# Reviewing a minibinder against a DUF982 protein

Target, a DUF982 domain-containing protein from Xanthobacteraceae: MKSIDISRHTDFRPQPVQIRVGSEDIEVRSLNCAIDLIRSLRHDRLGNYAEMLLVQLEAAREPEQQAKAWTAFRTWSTACGLDAQIARAA

Starting binder, 91 residues: SSENKIKRKALKEQFKTLKSEMEEKKKKSSSKKKKILKKALRLMDEVLDYLENNPGGANEEGFSPDGYSLKQLAAILTLFKIFFDFFFPDQ

Modelled complex:
């Protein structure tokens, strides 16, 4: 009964990240959402690092791997200027 | 400024050190992991080439088609470290 908690992707619940795309803010709250976002974005000079990041995100099975992949996603999004958390005018 | 030159030089040395570690690990790796490291090393060479050829930039704070900021370079280094640790965690 409780021995079958194998839905690893749905069990990983990172702190959500707000991503600015054009004029819209998108909340990314899962590894799958991060994968979809990266695949939808047009590349720039950091675009080649997106392929590396996708390999990590898609390979992340264990909780430690998932946490590392999420950290990489946050680092990449900040480096790309996509972090929307400071963009709101008070 | 002289502080930015010091930071840039320190980042360049850290990229070189990590590259050396990745190349050594690549020699001992399976065919699959060699392929993964090959991609990462190509990207690292692009960053090192940038650092060799672009001692200063006009783009200190944001993204630009012309270069990398110090913050971007530090983030890229962090990405390579996380990538390396992800696939080679006992190192």
């Amino acid at each position: 009964m409780k021995s079958i908690d194998i839905s690893r992707h749905t069990d990983f619940r990172p702190q959500p990240v707000q991503i600015r795309v054009g004029s819209e803010d998108i909340e990314v709250r899962s590894l799958n959402c991060a994968i979809d976002l990266i695949r939808s974005l047009r590349h720039d000079r950091l675009g080649n690092y997106a392929e590396m990041l996708l390999v990590q995100l898609e390979a992340a099975r264990e909780p430690e791997q998932q946490a590392k992949a999420w950290t990489a996603f946050r680092t990449w999004s900040t480096a790309c200027g996509l972090d929307a958390q400071i963009a709101r005018a008070a | 400024s002289s502080e930015n030159k010091i930071k840039r030089k320190a980042l360049k040395e850290q990229f070189k050190t990590l590259k050396s570690e990745m190349e050594e690990k690549k020699k001992k790796s399976s065919s699959k992991k060699k392929k993964i490291l090959k991609k990462a090393l190509r990207l690292m060479d692009e960053v090192l080439d940038y650092l060799e050829n672009n001692p200063g930039g006009a783009n200190e704070e944001g993204f630009s088609p012309d270069g990398y900021s110090l913050k971007q370079l530090a983030a890229i280094l962090t990405l390579f470290k996380i990538f390396f640790d992800f696939f080679f965690p006992d190192q």

The site is mostly helical. Binder helix 2 meets target N48, Y49, E51 and M52. Binder helix 3 lies against target Y49, M52, A72, T75 and W76, and ends by covering V55, Q56, A59 and K68.

Every structure and binding effect here is computed, not measured. Each trial alters the template, the best binder so far.

## Trial 1: L43I+S64Q+P65R+F87L

Binder L43 rests on target N48, Y49 and M52, and F87 on target V55, Q56 and A59. In the binder's loop, P65 grazes target R45 and S64 has no lasting contact. The variant ranks far worse. No reliable pose emerges, so contacts cannot identify the cause.

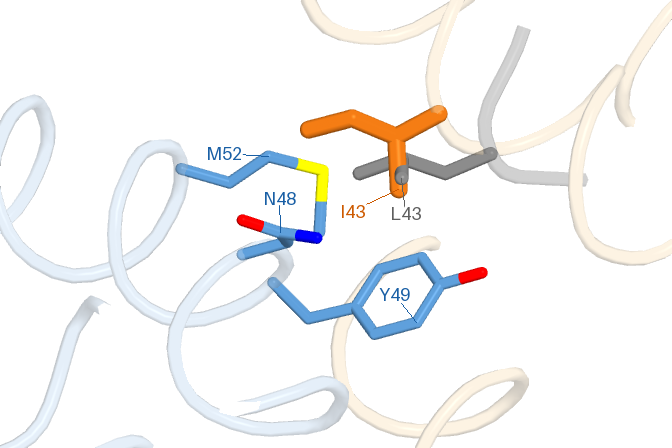
L43I beside target N48, Y49 and M52, with the old side chain gray, the new one orange and target residues blue. Here and below, any dashes link polar atoms that lie close in one sampled model; the description keeps to bonds found in a majority of the models.

## Trial 2: L79I+F80I

Binder L79 sits against target A72, T75 and W76, and F80 against target Y49 and M52. Predicted binding is much weaker. I79 adds target Y49 and M52, while I80 keeps only M52. Isoleucine branches near the backbone, and an adjacent pair may suit this helix poorly despite the added contacts.

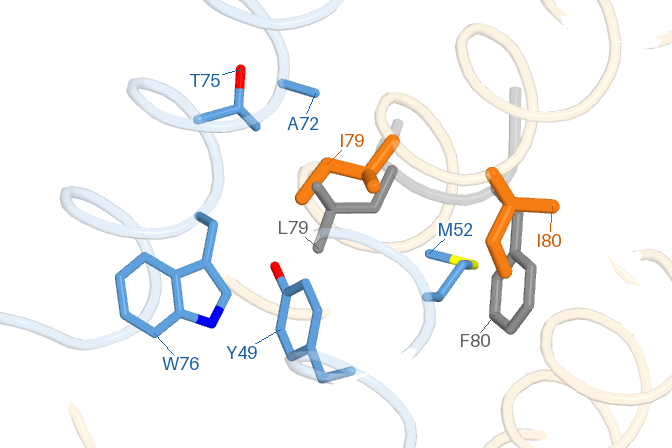
L79I+F80I with target Y49, M52, A72, T75 and W76.

## Trial 3: L43G

This removes the leucine that covers target N48, Y49 and M52. The design ranks worse. G43 only brushes target N48 and Y49. Binder K39, R42 and L79 pick up contacts nearby, but in this template they apparently cannot replace the lost packing.

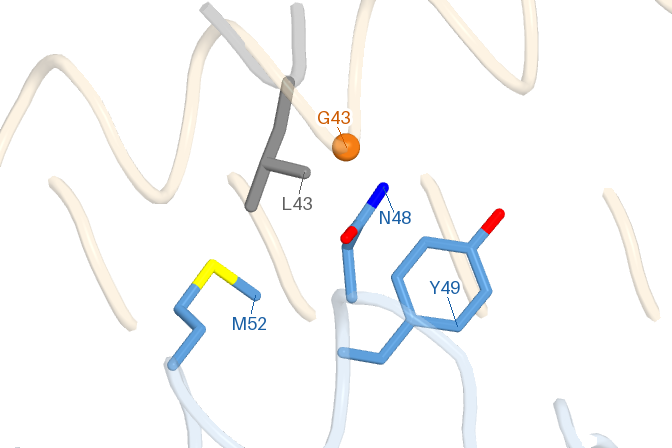
L43G with target N48, Y49 and M52.

## Trial 4: F63I+A75S+I76W+I82S

Binder I76 contacts target L46 and Y49, and I82 contacts target K68, T71 and A72. Binder A75 skims target T75 and A79, while F63 has no stable partner. Together the substitutions are predicted to bind more weakly.

W76 lies on target Y49, A79 and C80, and S82 trades its packing for a hydrogen bond to target Q56. Binder D85 loses its salt bridge to target K68. The new bond may be poor compensation for these losses.

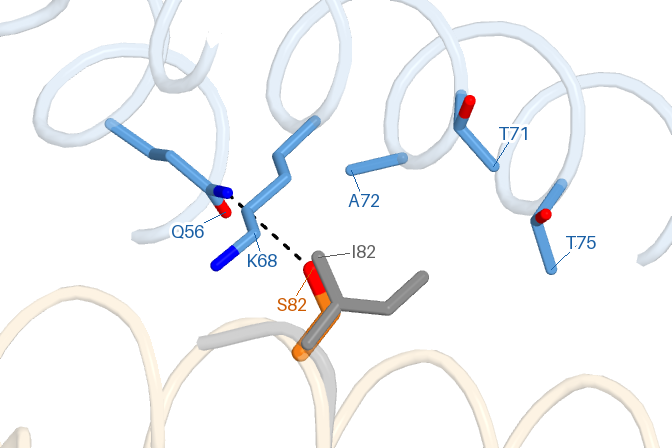
I82S with target Q56, K68, T71, A72 and T75.

## Trial 5: L43W+A75L

Binder L43 lies on target N48, Y49 and M52, whereas A75 hardly reaches target T75 and A79. The pair ranks better and becomes the template. W43 meets target N48, E51 and M52, and L75 settles onto target T75, T78 and A79. Both larger side chains plausibly bury more surface, though their contributions cannot be separated.

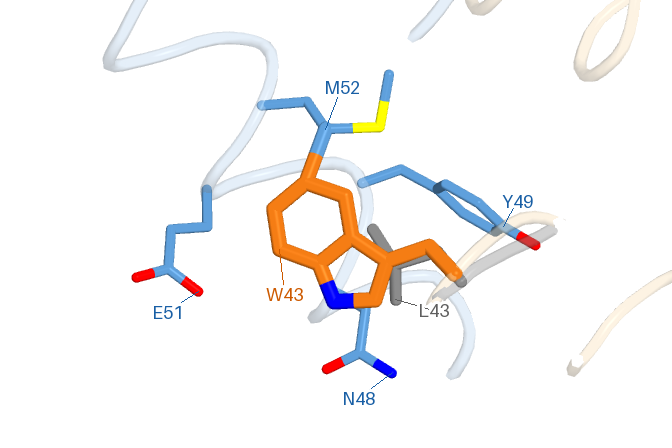
L43W with target N48, Y49, E51 and M52.

## Trial 6: K39L

Binder K39 forms a salt bridge with target E51. With leucine there, the design is predicted to bind more tightly, and the substitution is carried forward. L39 packs against target E51 and M52, while binder W43 leaves E51. Covering the nonpolar methionine is probably worth more than the salt bridge, since charged groups must shed water to pair.

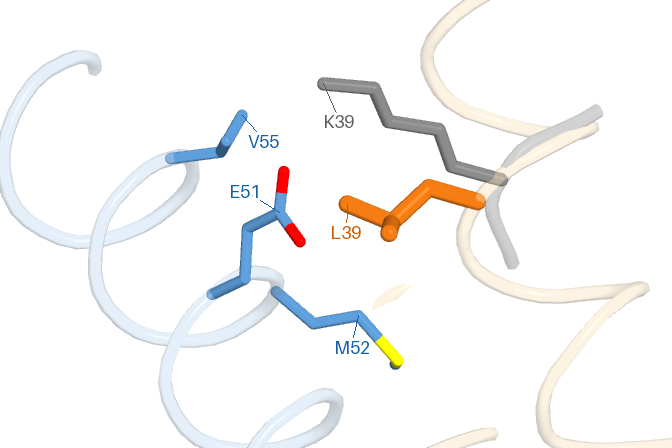
K39L with target E51, M52 and V55.

## Trial 7: K71M

Binder K71 just reaches target I86. The ranking is essentially unchanged, and the template stays. M71 finds no consistent partner, suggesting that this peripheral position contributes little.

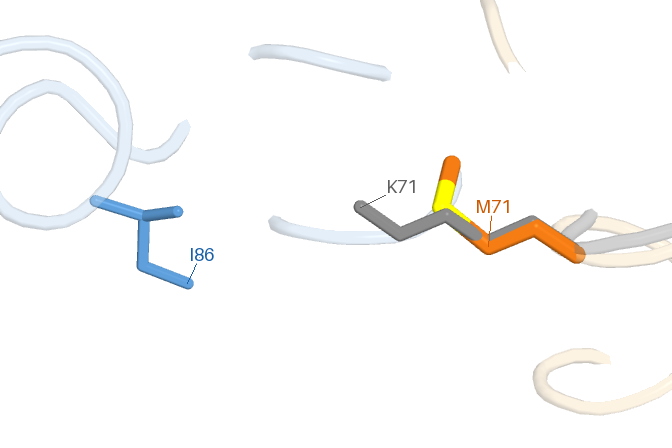
K71M near target I86.

## Trial 8: W43G+E61N+F80L+F83Y

In this template's model, binder W43 lies against target R45, N48 and Y49 and hydrogen-bonds to N48. Binder F80 touches target Y49 and M52, F83 touches M52, and E61 makes no regular contact. The combination ranks better and is the new template.

The G43 backbone hydrogen-bonds to target Y49, and binder E46 gains a hydrogen bond to target N48. L80 and Y83 both rest on target M52, while N61 remains unengaged. Smaller side chains may let helix 2 approach closely enough for these bonds. Glycine alone ranked worse in trial 3, so its effect probably depends on its neighbours, and no single substitution can take the credit.

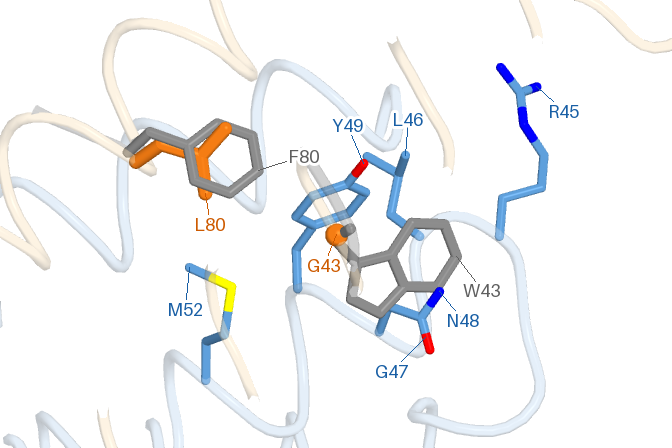
W43G+F80L with target R45, L46, G47, N48, Y49 and M52.

## Trial 9: R42F+L75F+L80I+I82F

Binder R42 now forms a salt bridge with target E51. L75 covers target T75, T78 and A79, L80 meets target M52, and I82 meets target K68, T71 and A72. This set ranks far worse.

F42 rests on target N48 with no salt bridge, and F82 loses target K68, while F75 and I80 keep their partners. Binder Q72, I76 and T78 lose contacts with target A79, L46 and T75, respectively. The bulky rings may displace helix 3.

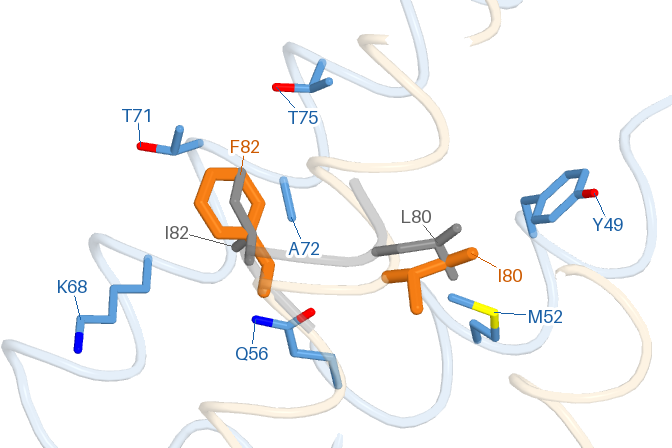
I82F+L80I with target Y49, M52, K68, T71 and A72.

## Trial 10: R42K+K71L+L75I+Y83I

Binder R42 pairs with target E51, and K71 grazes target I86. L75 lies on target T75, T78 and A79, and Y83 on target M52. The model predicts much weaker binding.

K42 keeps the charge but loses the salt bridge, touching target N48 instead. I75 and I83 retain their partners, and L71 has none. Binder E46, L80 and I82 lose target N48, M52 and K68, respectively. Side-chain shape seems to matter even when charge and nonpolar character are largely conserved.

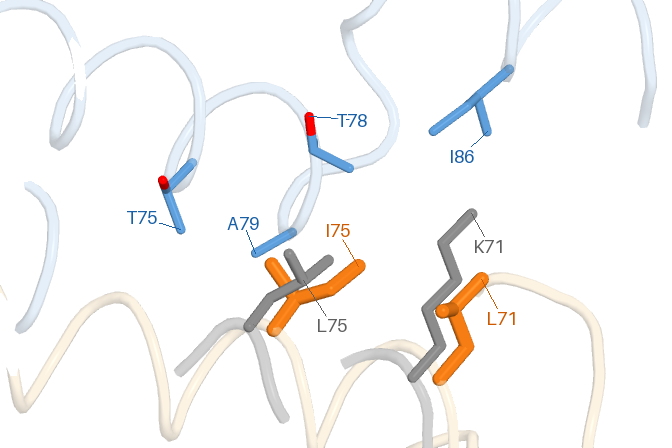
L75I+K71L with target T75, T78, A79 and I86.

## Trial 11: L39M+R42L+F86M+F87E

Binder L39 contacts target E51 and M52, and R42 pairs with E51. F86 spans target Q56, A59, A60, Q65 and K68, next to F87 on target V55, Q56 and A59. The result ranks far worse.

M86 keeps only target Q56, and E87 scarcely meets target V55. M39 shifts to target N48, which L42 brushes, and the salt bridges to target E51 and K68 both disappear. Losing aromatic cover and placing a charge by a nonpolar patch probably contribute.

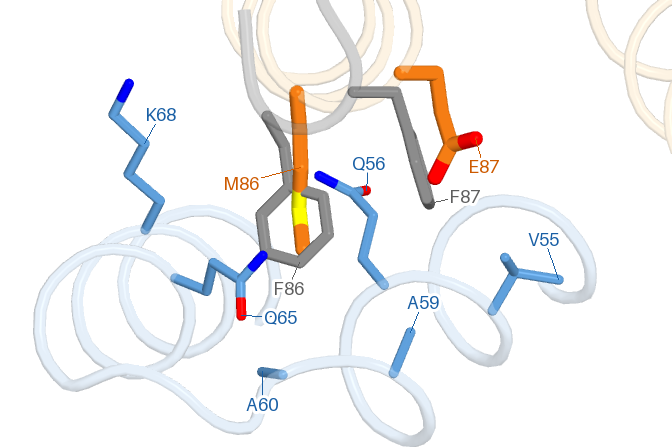
F86M+F87E with target V55, Q56, A59, A60, Q65 and K68.

## Trial 12: T17A

Binder T17, in helix 1, has no persistent target contact. Predicted binding stays about level, so the template is retained. A17 is equally uninvolved, which likely explains the result.

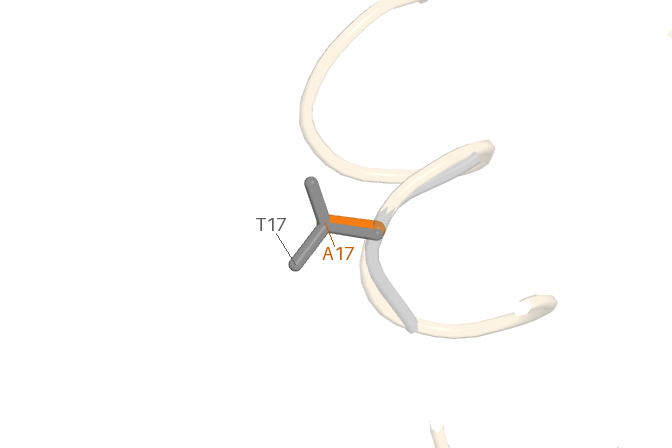
T17A, with no target residue close enough to draw.

## Trial 13: P65E

Binder loop residue P65 has no stable partner in this template. The variant ranks about the same and is not kept. E65 also stays clear of the target, and binder I76 loses target L46 at little apparent cost.

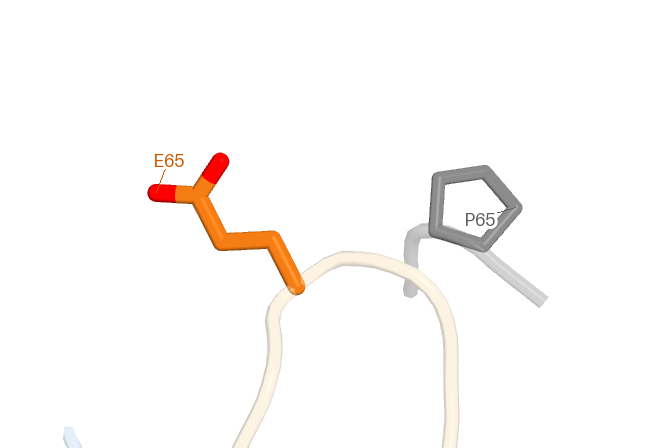
P65E, with the old binder overlaid on the new pose and no target residue close enough to draw.

## Trial 14: G43L+L75R+L80H+F86Y

Binder G43 bonds through its backbone to target Y49, and L75 covers target T75, T78 and A79. L80 touches target M52, and F86 spans target Q56, A59, A60, Q65 and K68. The design ranks far worse. Its placement is too uncertain to read contacts, but crowding at binder position 43 and added polarity at packed positions are possible causes.

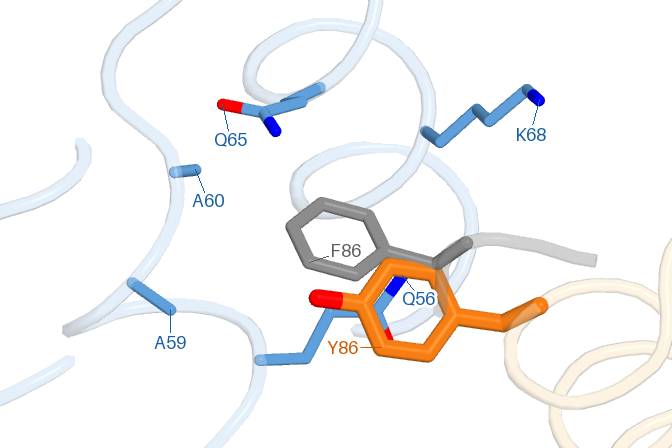
F86Y with target Q56, A59, A60, Q65 and K68.

## Trial 15: A40L+R42F+L75M+I76V

Binder A40 sits against target M52, and R42 pairs with target E51. L75 rests on target T75, T78 and A79, and I76 on target L46 and Y49. Binding is predicted to be far weaker. Without a dependable pose the cause is unclear, although leucine may not fit A40's space and phenylalanine cannot form the salt bridge.

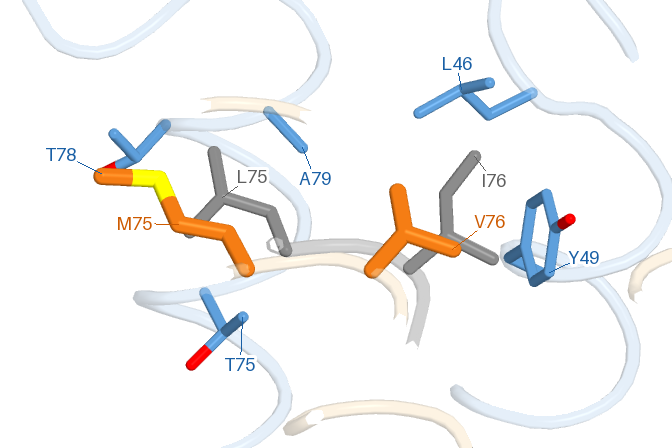
L75M+I76V with target L46, Y49, T75, T78 and A79.

## Trial 16: G57P+P65E

Neither binder loop residue holds a target contact. The ranking hardly moves, and the template stands. P57 stays unengaged and E65 only grazes target R45, apparently too lightly for their opposite charges to help.

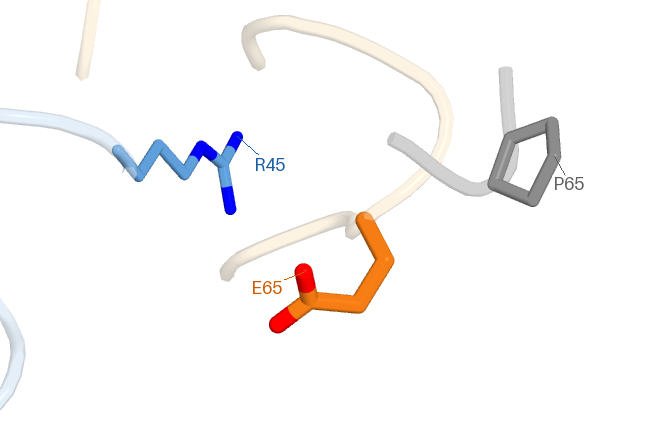
P65E near target R45.

## The final design

The best design comes from trial 8 and differs from the start by K39L+L43G+E61N+A75L+F80L+F83Y. It ranks far better than the starting binder, with a confidently predicted interface.

Final binder: SSENKIKRKALKEQFKTLKSEMEEKKKKSSSKKKKILKLALRGMDEVLDYLENNPGGANENGFSPDGYSLKQLALILTLLKIYFDFFFPDQ

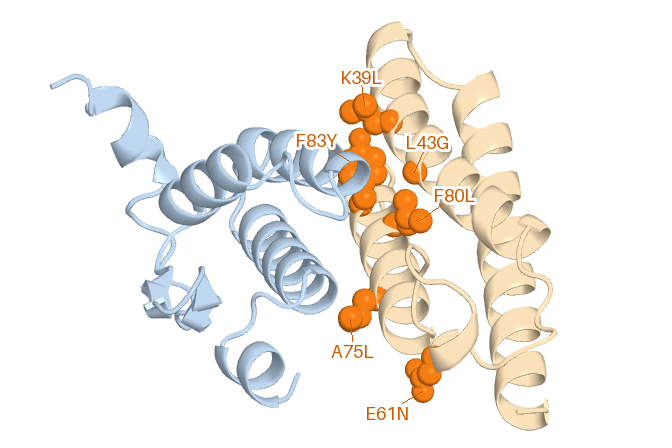
The final complex, with the target pale blue, the binder pale orange and side chains that differ from the start as orange spheres.

## What this target wants

The predictions favor enclosing target M52 with binder L39, A40, L80 and Y83. Leucine over lysine at binder position 39 is the only gain traced to a single substitution. Beside this cluster, binder R42 pairs with target E51, E46 bonds to target N48, and the G43 backbone bonds to target Y49. That glycine belongs with its accompanying substitutions, as it ranks worse when introduced alone into the starting binder.

Along helix 3, the predictions favor aliphatic side chains: binder L75 on target T75, T78 and A79, I76 and L79 around target Y49, and I82 on target T71 and A72. At its end, aromatic F86 and F87 cover the patch around target Q56 and A59, while binder D85 pairs with target K68.

Avoid polar or charged side chains at the packed aliphatic and phenylalanine positions, replacing binder R42, and treating isoleucine as interchangeable with leucine. These cautions come from combined substitutions, so individual blame is uncertain. The substitutions tested at binder positions 17, 57, 65 and 71, without accompanying changes to the core interface, leave predicted binding about the same.